User: The target is the carrier domain-containing protein from Desulfosarcina, and the binder is an 87-residue minibinder.
Target sequence: MREEEIDRIVLEMLGQVAPEAPLGGIVANLPFRDQFEFDSVDFLSFILKLESQTGLKISEMDYPRLASLAGCRSYLNRA
Starting binder, the first incumbent: SPPAEERKQSIYPLFVLYIKVLARMLSRAAGPGSAAYIAEQAGKIMDEVGRRLARAPDDASPRAVKKELARFVSAAFERLAREVGVQ

Modelled complex:
């Protein structure tokens, strides 16, 4: 996937999970949980939405890589 | 209250999965001797989530209900981790 498409998908899924998230101001290399209210259940819901949207199966062992926008870019670029 | 019921139907499967993920992670950390106990306790936590969700006010926001349940599950797994010698 292109980085622009990755960003669009990730931000859309974040907005569905955490409606209060400041989508226009997310700092790419910081964890989501350090930028807005985003607990472990929000994160799991986010992962499930990514799987549904992309058709990928994301291993639990890879979850830490998806905790930030930059991590999502790196992970989803190789899929 | 179709919206309230629909909200509850979508939240419970999410928490079943969340609890299963936590139980698997804890079992790996604790080792095979605790696996059956962890699975049993995870089932009890799951049952309590179901009971709390059934009692949630119809006018509570889905996000508020999820936050309350997340706090309960996190606290329950912290206690379980201590019982099995993890963390």
């Amino acid at each position: 996937m292109r980085e622009e498409e990755i960003d669009r998908i990730v931000l859309e899924m974040l907005g569905q999970v955490a409606p209060e998230a400041p989508l226009g101001g997310i700092v790419a290399n910081l964890p989501f949980r350090d930028q807005f209210e985003f607990d472990s259940v929000d994160f799991l819901s986010f992962i499930l939405k990514l799987e549904s949207q992309t058709g990928l199966k994301i291993s639990e062992m890879d979850y830490p890589r998806l905790a930030s926008l930059a991590g999502c870019r790196s992970y989803l670029n190789r899929a | 209250s179709p919206p309230a019921e629909e909200r509850k139907q979508s939240i419970y499967p999410l928490f079943v999965l969340y609890i299963k993920v936590l139980a698997r992670m804890l079992s790996r950390a604790a080792g095979p001797g605790s696996a059956a106990y962890i699975a049993e306790q995870a089932g009890k936590i799951m049952d309590e989530v179901g009971r709390r969700l059934a009692r949630a006010p119809d006018d509570a926001s889905p996000r508020a209900v999820k936050k309350e349940l997340a706090r309960f599950v996190s606290a329950a797994f912290e206690r379980l981790a201590r019982e099995v010698g993890v963390q």
Nothing here was measured in the laboratory; the structures and the binding outcomes are all computed predictions. The first step is R63→I, in the binder's helix 3. Does this substitution render the binder less effective at binding the target?

Model: Yes, far less effective, by prediction, so the incumbent stays. In the incumbent, the side chain of binder R63 hydrogen-bonds to the backbone of target V17 and E37, lies against target A18 and E20, and forms salt bridges with target E20 and D42. With I63 the model no longer settles on a docked arrangement, so there are no new contacts to read. A likely reason is that isoleucine has neither the charge nor the hydrogen-bonding groups to replace arginine among these acids.

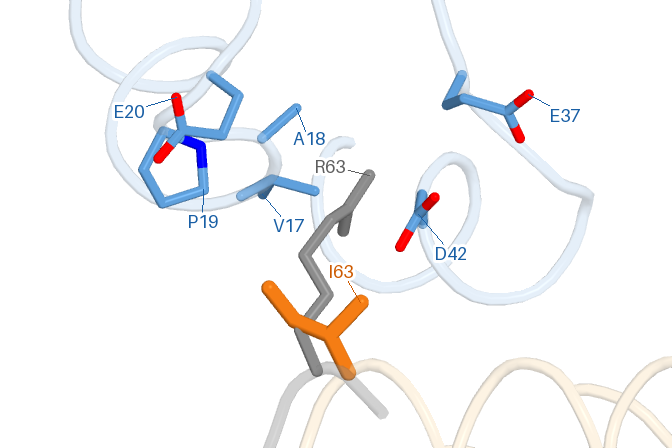
R63→I in close-up, with the old side chain in gray, the new one in orange and target residues V17, A18, P19, E20, E37 and D42 in blue. Dashes in these pictures mark polar contacts in a single prediction; a bond that most other predictions lack is treated as absent in the text.

User: Next is L17→V, in helix 1 of the binder. Indicate whether it raises, lowers, or preserves binding to the target.

Model: It raises predicted binding, and the V17 design becomes the incumbent. Binder L17 packs against target L44 and L48, both on a target helix. The shorter V17 still meets L44 but gives up L48. The gain therefore comes despite a smaller contact, and the contacts alone don't explain it. What they do show is that this spot can manage with a smaller hydrophobic side chain.

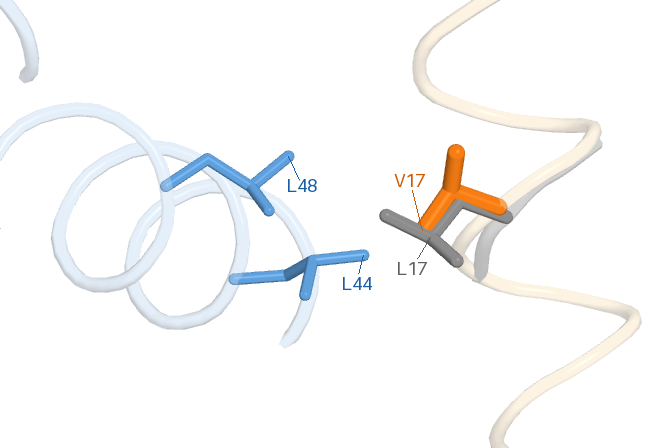
L17→V in close-up, with target residues L44 and L48.

User: The following step is F15→M, also in helix 1. Would this variant bind the target better or worse than the incumbent?

Model: Worse, according to the prediction, and the incumbent is kept. Binder F15 packs on target V41, and M15 packs on the same valine. The listed contact survives, so the loss must lie in its quality or in something the contacts miss. One plausible reading is that the flexible methionine chain covers V41 less well than a rigid aromatic ring does.

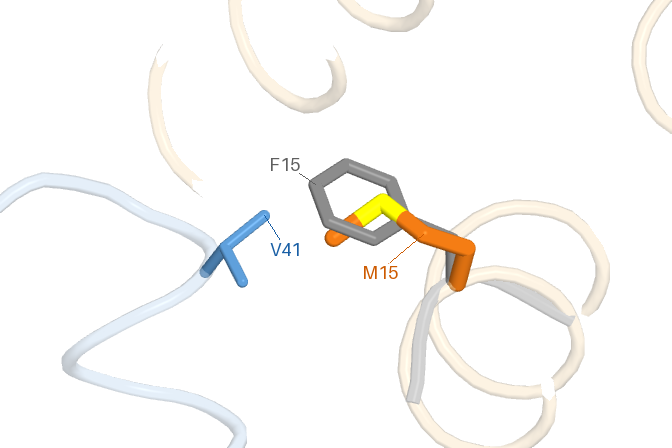
F15→M in close-up, with target residue V41.

User: Now S74→N, in helix 3. Rate it as positive, negative, or null for affinity.

Model: Positive, most likely: the predicted binding improves, and N74 is carried forward. Neither S74 nor N74 holds a steady contact with the target in these models, so the interface offers no explanation. Asparagine is larger than serine and still polar, but tying the gain to either property would be a guess.

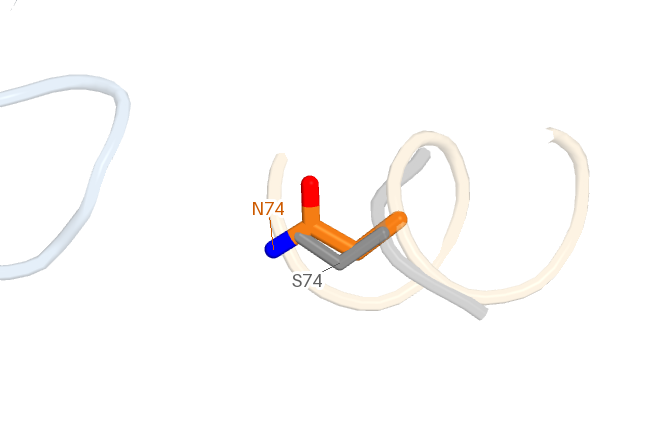
S74→N in close-up, with no target residue near enough to be drawn.

User: Position 63 comes up again, this time as R63→K. Does the substitution render the binder less effective?

Model: Yes, it is predicted to be less effective, though the drop is smaller than with isoleucine. The incumbent remains. K63 keeps the positive charge and makes a salt bridge with target E37, but R63's links to target V17, A18, E20 and D42 are gone. Binder K67, further along the same helix, also loses its salt bridge with D42. The probable reason is that lysine's single charged amine can't serve as many partners at once as arginine's broader, flatter group.

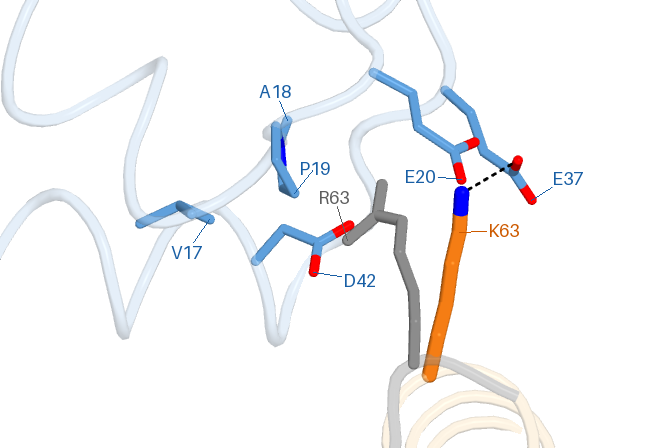
R63→K in close-up, with target residues V17, A18, P19, E20, E37 and D42.

User: Next comes L14→R, near the start of the binder's contact surface in helix 1. Does it raise, lower, or preserve binding?

Model: It lowers predicted binding by a large margin, and the incumbent stands. Binder L14 packs on target V41, L44 and S45, a mostly greasy patch. With R14 the model finds no docked arrangement it can trust. Placing a charged side chain against V41 and L44 would probably cost it water contacts without offering a partner in return.

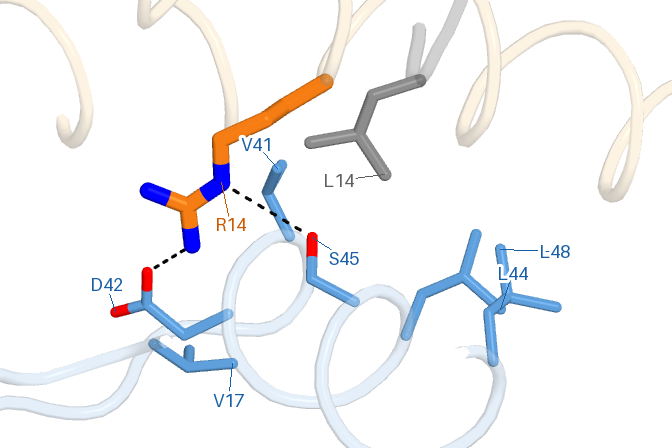
L14→R in close-up, with target residues V17, V41, D42, L44, S45 and L48.

User: This step combines four substitutions: V17→G/R24→K/R28→Y/K67→M. The first three are in helix 1 and the last is in helix 3. Would the variant bind better or worse than the incumbent?

Model: Far worse, by prediction, so none of the four is carried forward. In the incumbent, binder V17 packs on target L44, while R24 and R28 both form salt bridges with target E60. K67 packs on target E37 and D39 and pairs its charge with E37, D39 and D42. The combined variant yields no dependable docked pose. It gives up a hydrophobic side chain and two positive charges, which may well add up, but this step can't show which change does the damage.

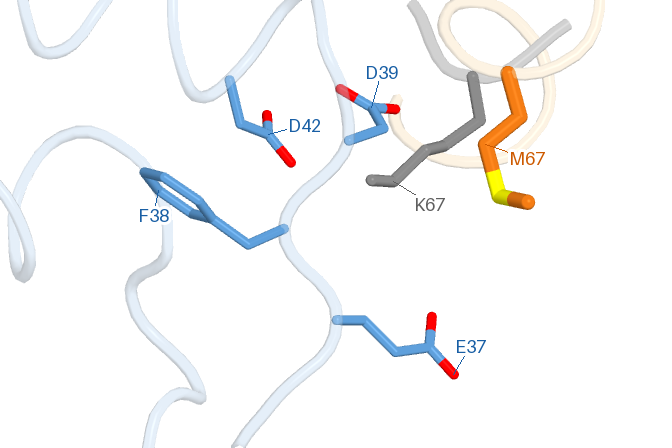
K67→M, one of the four substitutions, in close-up with target residues E37, F38, D39 and D42.

User: Here is another set of four: F15→W/Y18→H/R24→Q in helix 1, with R63→M in helix 3. How would you rate it for affinity: positive, negative, or null?

Model: Negative, most likely, and strongly so; the incumbent is unchanged. Before the step, binder F15 packs on target V41, Y18 packs on target S40, V41 and L44, R24 pairs with target E60, and R63 holds its network around target V17, A18, E20, E37 and D42. Afterwards, the model can't place the binder with any confidence. Losing the charge at both 24 and 63 is a reasonable suspect, but the blame can't be divided among the four, and W15 in particular gets no fair hearing here.

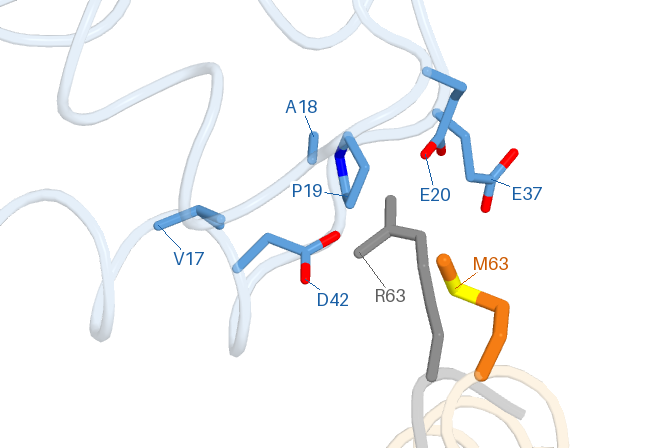
R63→M, one of the four substitutions, with the variant laid onto the earlier design's pose and target residues V17, A18, P19, E20, E37 and D42 drawn.

User: Now R28→Y alone, in helix 1. Does it render the binder less effective?

Model: Yes, less effective in the model, so R28 stays in the incumbent. Binder R28 forms a salt bridge with target E60, whereas Y28 has no lasting contact with the target at all. Tyrosine is neutral, so it can't replace that charge pairing, which probably accounts for the loss.

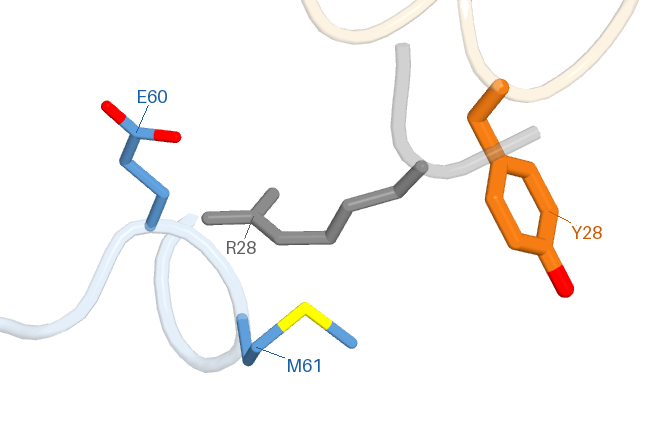
R28→Y in close-up, with target residues E60 and M61.

User: V21→N is next, also in helix 1. Does it raise, lower, or preserve binding to the target?

Model: It lowers predicted binding, and the incumbent holds. Binder V21 packs against target E60, and N21 forms a hydrogen bond to that same residue. On paper this looks like a fair trade, yet the prediction disagrees. Perhaps the new hydrogen bond doesn't repay the lost hydrophobic packing, especially as R24 and R28 already serve E60. An added hydrogen bond is no guarantee of tighter binding.

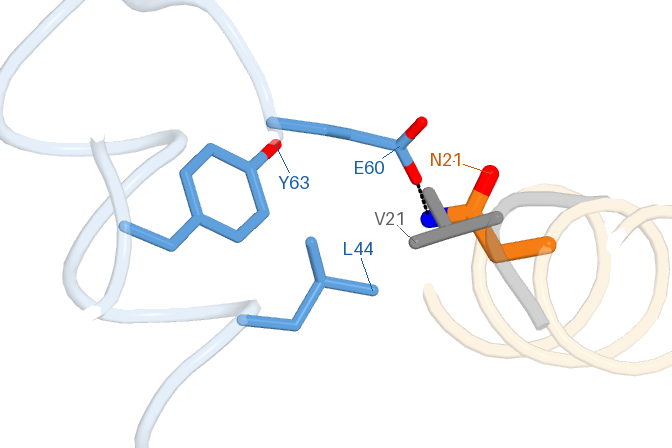
V21→N in close-up, with target residues L44, E60 and Y63.

User: Position 17 returns with V17→K. Would this variant bind better or worse than the incumbent?

Model: Neither; the prediction puts them about level, and the incumbent is retained. Binder V17 packs on target L44. K17 reaches both L44 and L48, but it also brings its positive charge close to target K57. The extra packing and the repulsion between like charges may roughly cancel.

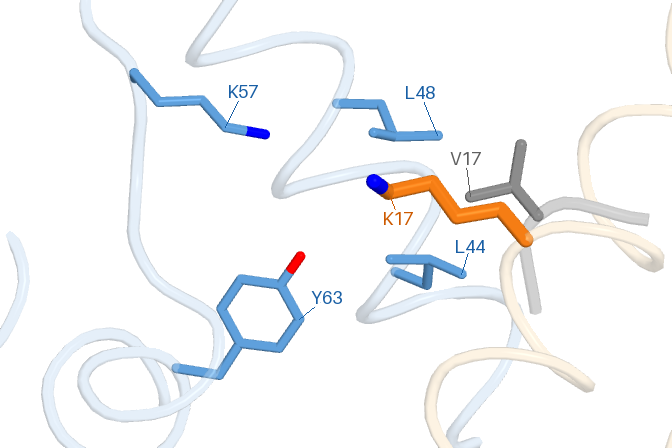
V17→K in close-up, with target residues L44, L48, K57 and Y63.

User: The next step is R24→H, in helix 1. Rate it as positive, negative, or null for affinity.

Model: Negative, most likely, and the incumbent keeps R24. The salt bridge between binder R24 and target E60 gives way to only a glancing contact from H24. The effect spreads, too: binder V21 no longer packs on E60, and R28 loses its own salt bridge there. Histidine is shorter than arginine and mostly uncharged at neutral pH, so it is probably a poor substitute for holding this glutamate.

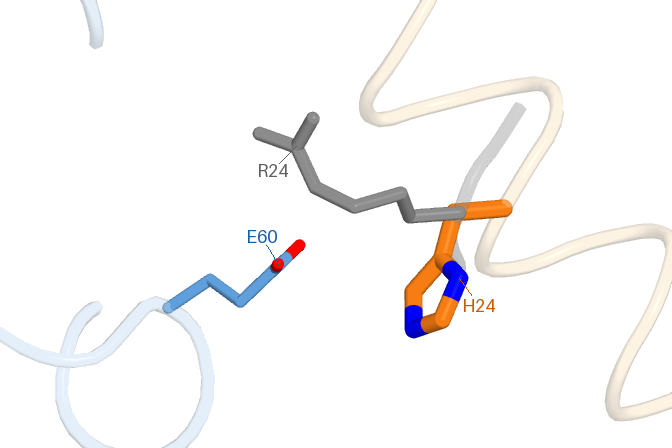
R24→H in close-up, with target residue E60.

User: Now Y18→L, in the middle of the helix 1 contact surface. Does it make the binder less effective?

Model: Yes, much less effective, by prediction, so the incumbent stays put. Binder Y18 packs on target S40, V41 and L44, while L18 keeps only L44. Binder K66 newly packs on V41, but that doesn't rescue the design. Leucine is hydrophobic, so greasiness alone seems not to be enough; the larger aromatic side chain probably covers more of this surface.

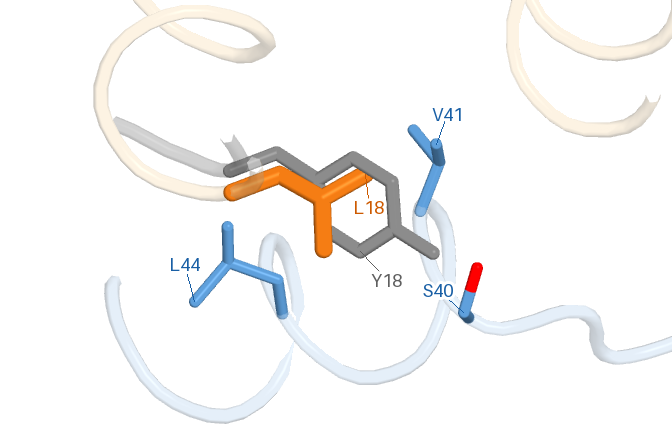
Y18→L in close-up, with target residues S40, V41 and L44.

User: Position 63 is tried once more, as R63→G. Does the substitution raise, lower, or preserve binding?

Model: It lowers predicted binding greatly, and R63 remains in the incumbent. Glycine has no side chain, so everything R63 does is removed: the hydrogen bonds to the backbone of target V17 and E37, the packing on A18 and E20, and the salt bridges with E20 and D42. The model then has no reliable docked pose to offer, which is consistent with this arginine being a main anchor.

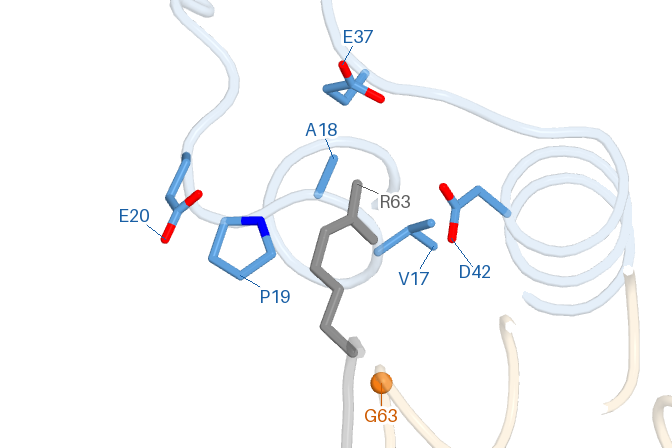
R63→G in close-up, with target residues V17, A18, P19, E20, E37 and D42.

User: K20→Q comes next, in helix 1. Would it bind better or worse than the incumbent?

Model: Better, the prediction says, and Q20 joins the incumbent. Neither K20 nor Q20 has a steady contact with the target. The substitution removes a positive charge while keeping a polar side chain, but the contacts give no reason why that should help.

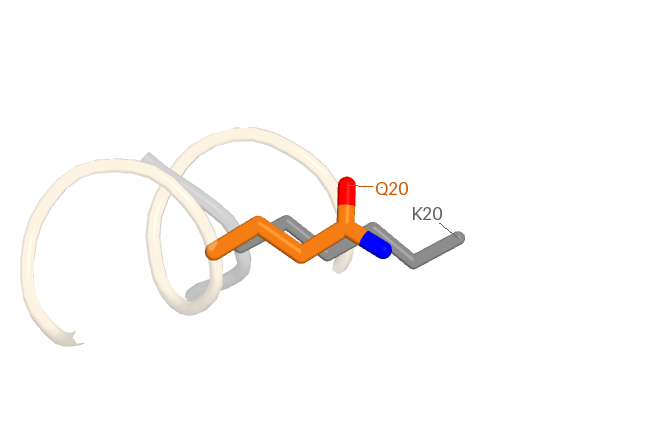
K20→Q in close-up, with no target residue near enough to be drawn.

User: Back to position 15, with F15→K. How does it rate for affinity: positive, negative, or null?

Model: Negative, most likely, and by a wide margin, so F15 stays in the incumbent. Binder F15 packs on target V41; with K15, the modelled complex loses any trustworthy pose. Methionine at this position cost less. That ordering suggests the site needs a hydrophobic side chain first and favors the aromatic one, since a charged lysine has little to gain from a valine.

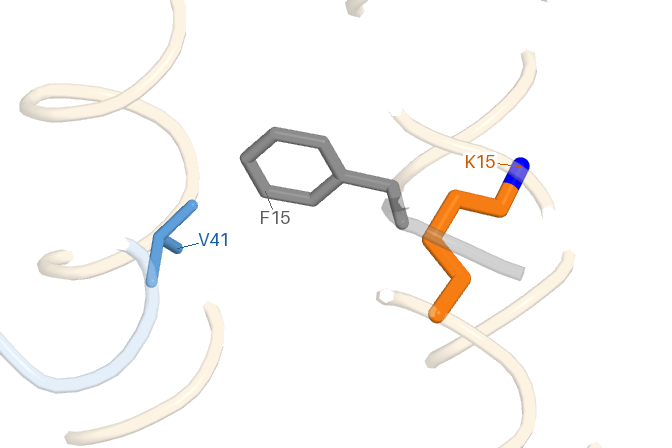
F15→K in close-up, with target residue V41.

User: This step joins four substitutions: E5→R/L22→Q in helix 1, Y37→R in helix 2 and A56→V in a loop. Is the binder less effective with them?

Model: No, it is predicted to be more effective, and all four enter the incumbent together. None of these positions has a steady contact with the target, before or after. The one reported change at the interface is elsewhere: binder N74, carried since an earlier step, now hydrogen-bonds to target S40. That may contribute, but how the four substitutions would bring it about isn't shown, and none can be credited individually.

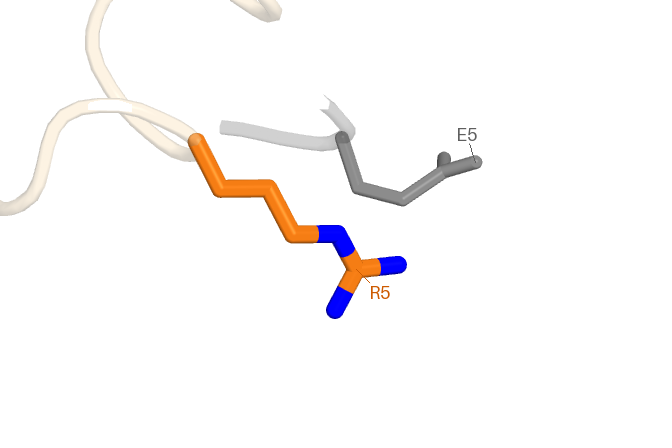
E5→R, one of the four substitutions, with the old binder laid onto the new pose and no target residue near enough to be drawn.

User: Now L14→M, in helix 1. Does it raise, lower, or preserve binding to the target?

Model: It lowers predicted binding by a large margin, so the incumbent keeps L14. Binder L14 packs on target V41, L44 and S45, while M14 keeps only V41. Binder V17 shifts its packing from L44 to L48, and N74 loses its hydrogen bond to S40. Methionine is hydrophobic too, so the problem is probably one of shape: the compact, branched leucine appears to fit this pocket better than a long, flexible chain.

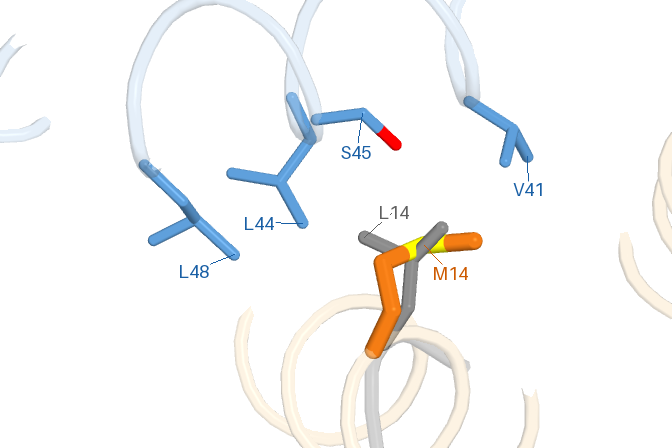
L14→M in close-up, with target residues V41, L44, S45 and L48.

User: Which design is the best overall, then?

Model: It is the incumbent that came out of the E5→R/L22→Q/Y37→R/A56→V step, which also carries L17→V, S74→N and K20→Q. It is predicted to bind far better than the starting design, and its modelled interface is confident.
Final binder: SPPARERKQSIYPLFVVYIQVQARMLSRAAGPGSAARIAEQAGKIMDEVGRRLARVPDDASPRAVKKELARFVNAAFERLAREVGVQ

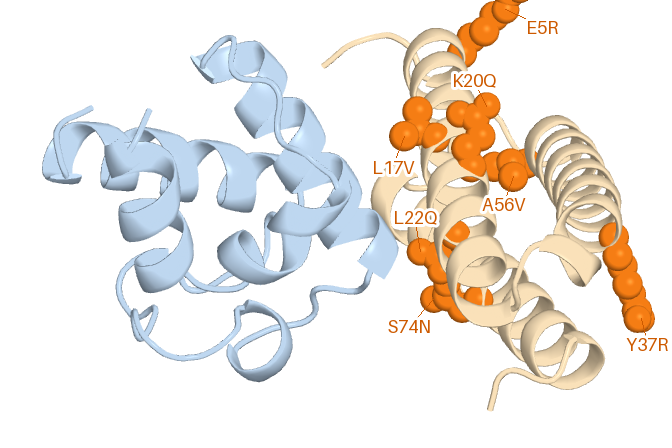
The whole final complex, with the target in pale blue, the binder in pale orange and the side chains that differ from the start shown as orange spheres.

User: What does this target want from a binder?

Model: The predictions favor a hydrophobic stripe on helix 1 flanked by positive charges. Against target V41, L44 and S45, they favor leucine at binder position 14; both arginine and methionine cost a great deal there. Position 15 favors phenylalanine over methionine, and lysine is much worse. Position 18 favors tyrosine, whose aromatic side chain covers target S40, V41 and L44 where leucine falls short. Position 17 is more forgiving: valine beats leucine, and lysine merely matches valine.

The target's acids call for well-placed positive side chains. Arginine at 63 is the clearest case: lysine is a weaker stand-in, while isoleucine and glycine are far worse. Arginines at 24 and 28 both hold target E60, and replacing either with the single substitutions tried lowers predicted binding. Valine at 21, beside them, is favored over asparagine. K67 also faces acidic residues, but it was changed only in a group, so its own importance remains uncertain.

What to avoid, then, is charge against the V41 and L44 patch, neutral side chains opposite the target's acids, and the assumption that any hydrophobic residue will do. Positions away from the interface deserve attention as well: S74→N, K20→Q and the group of four all improve the prediction without directly touching the target when introduced, for reasons the contacts leave open.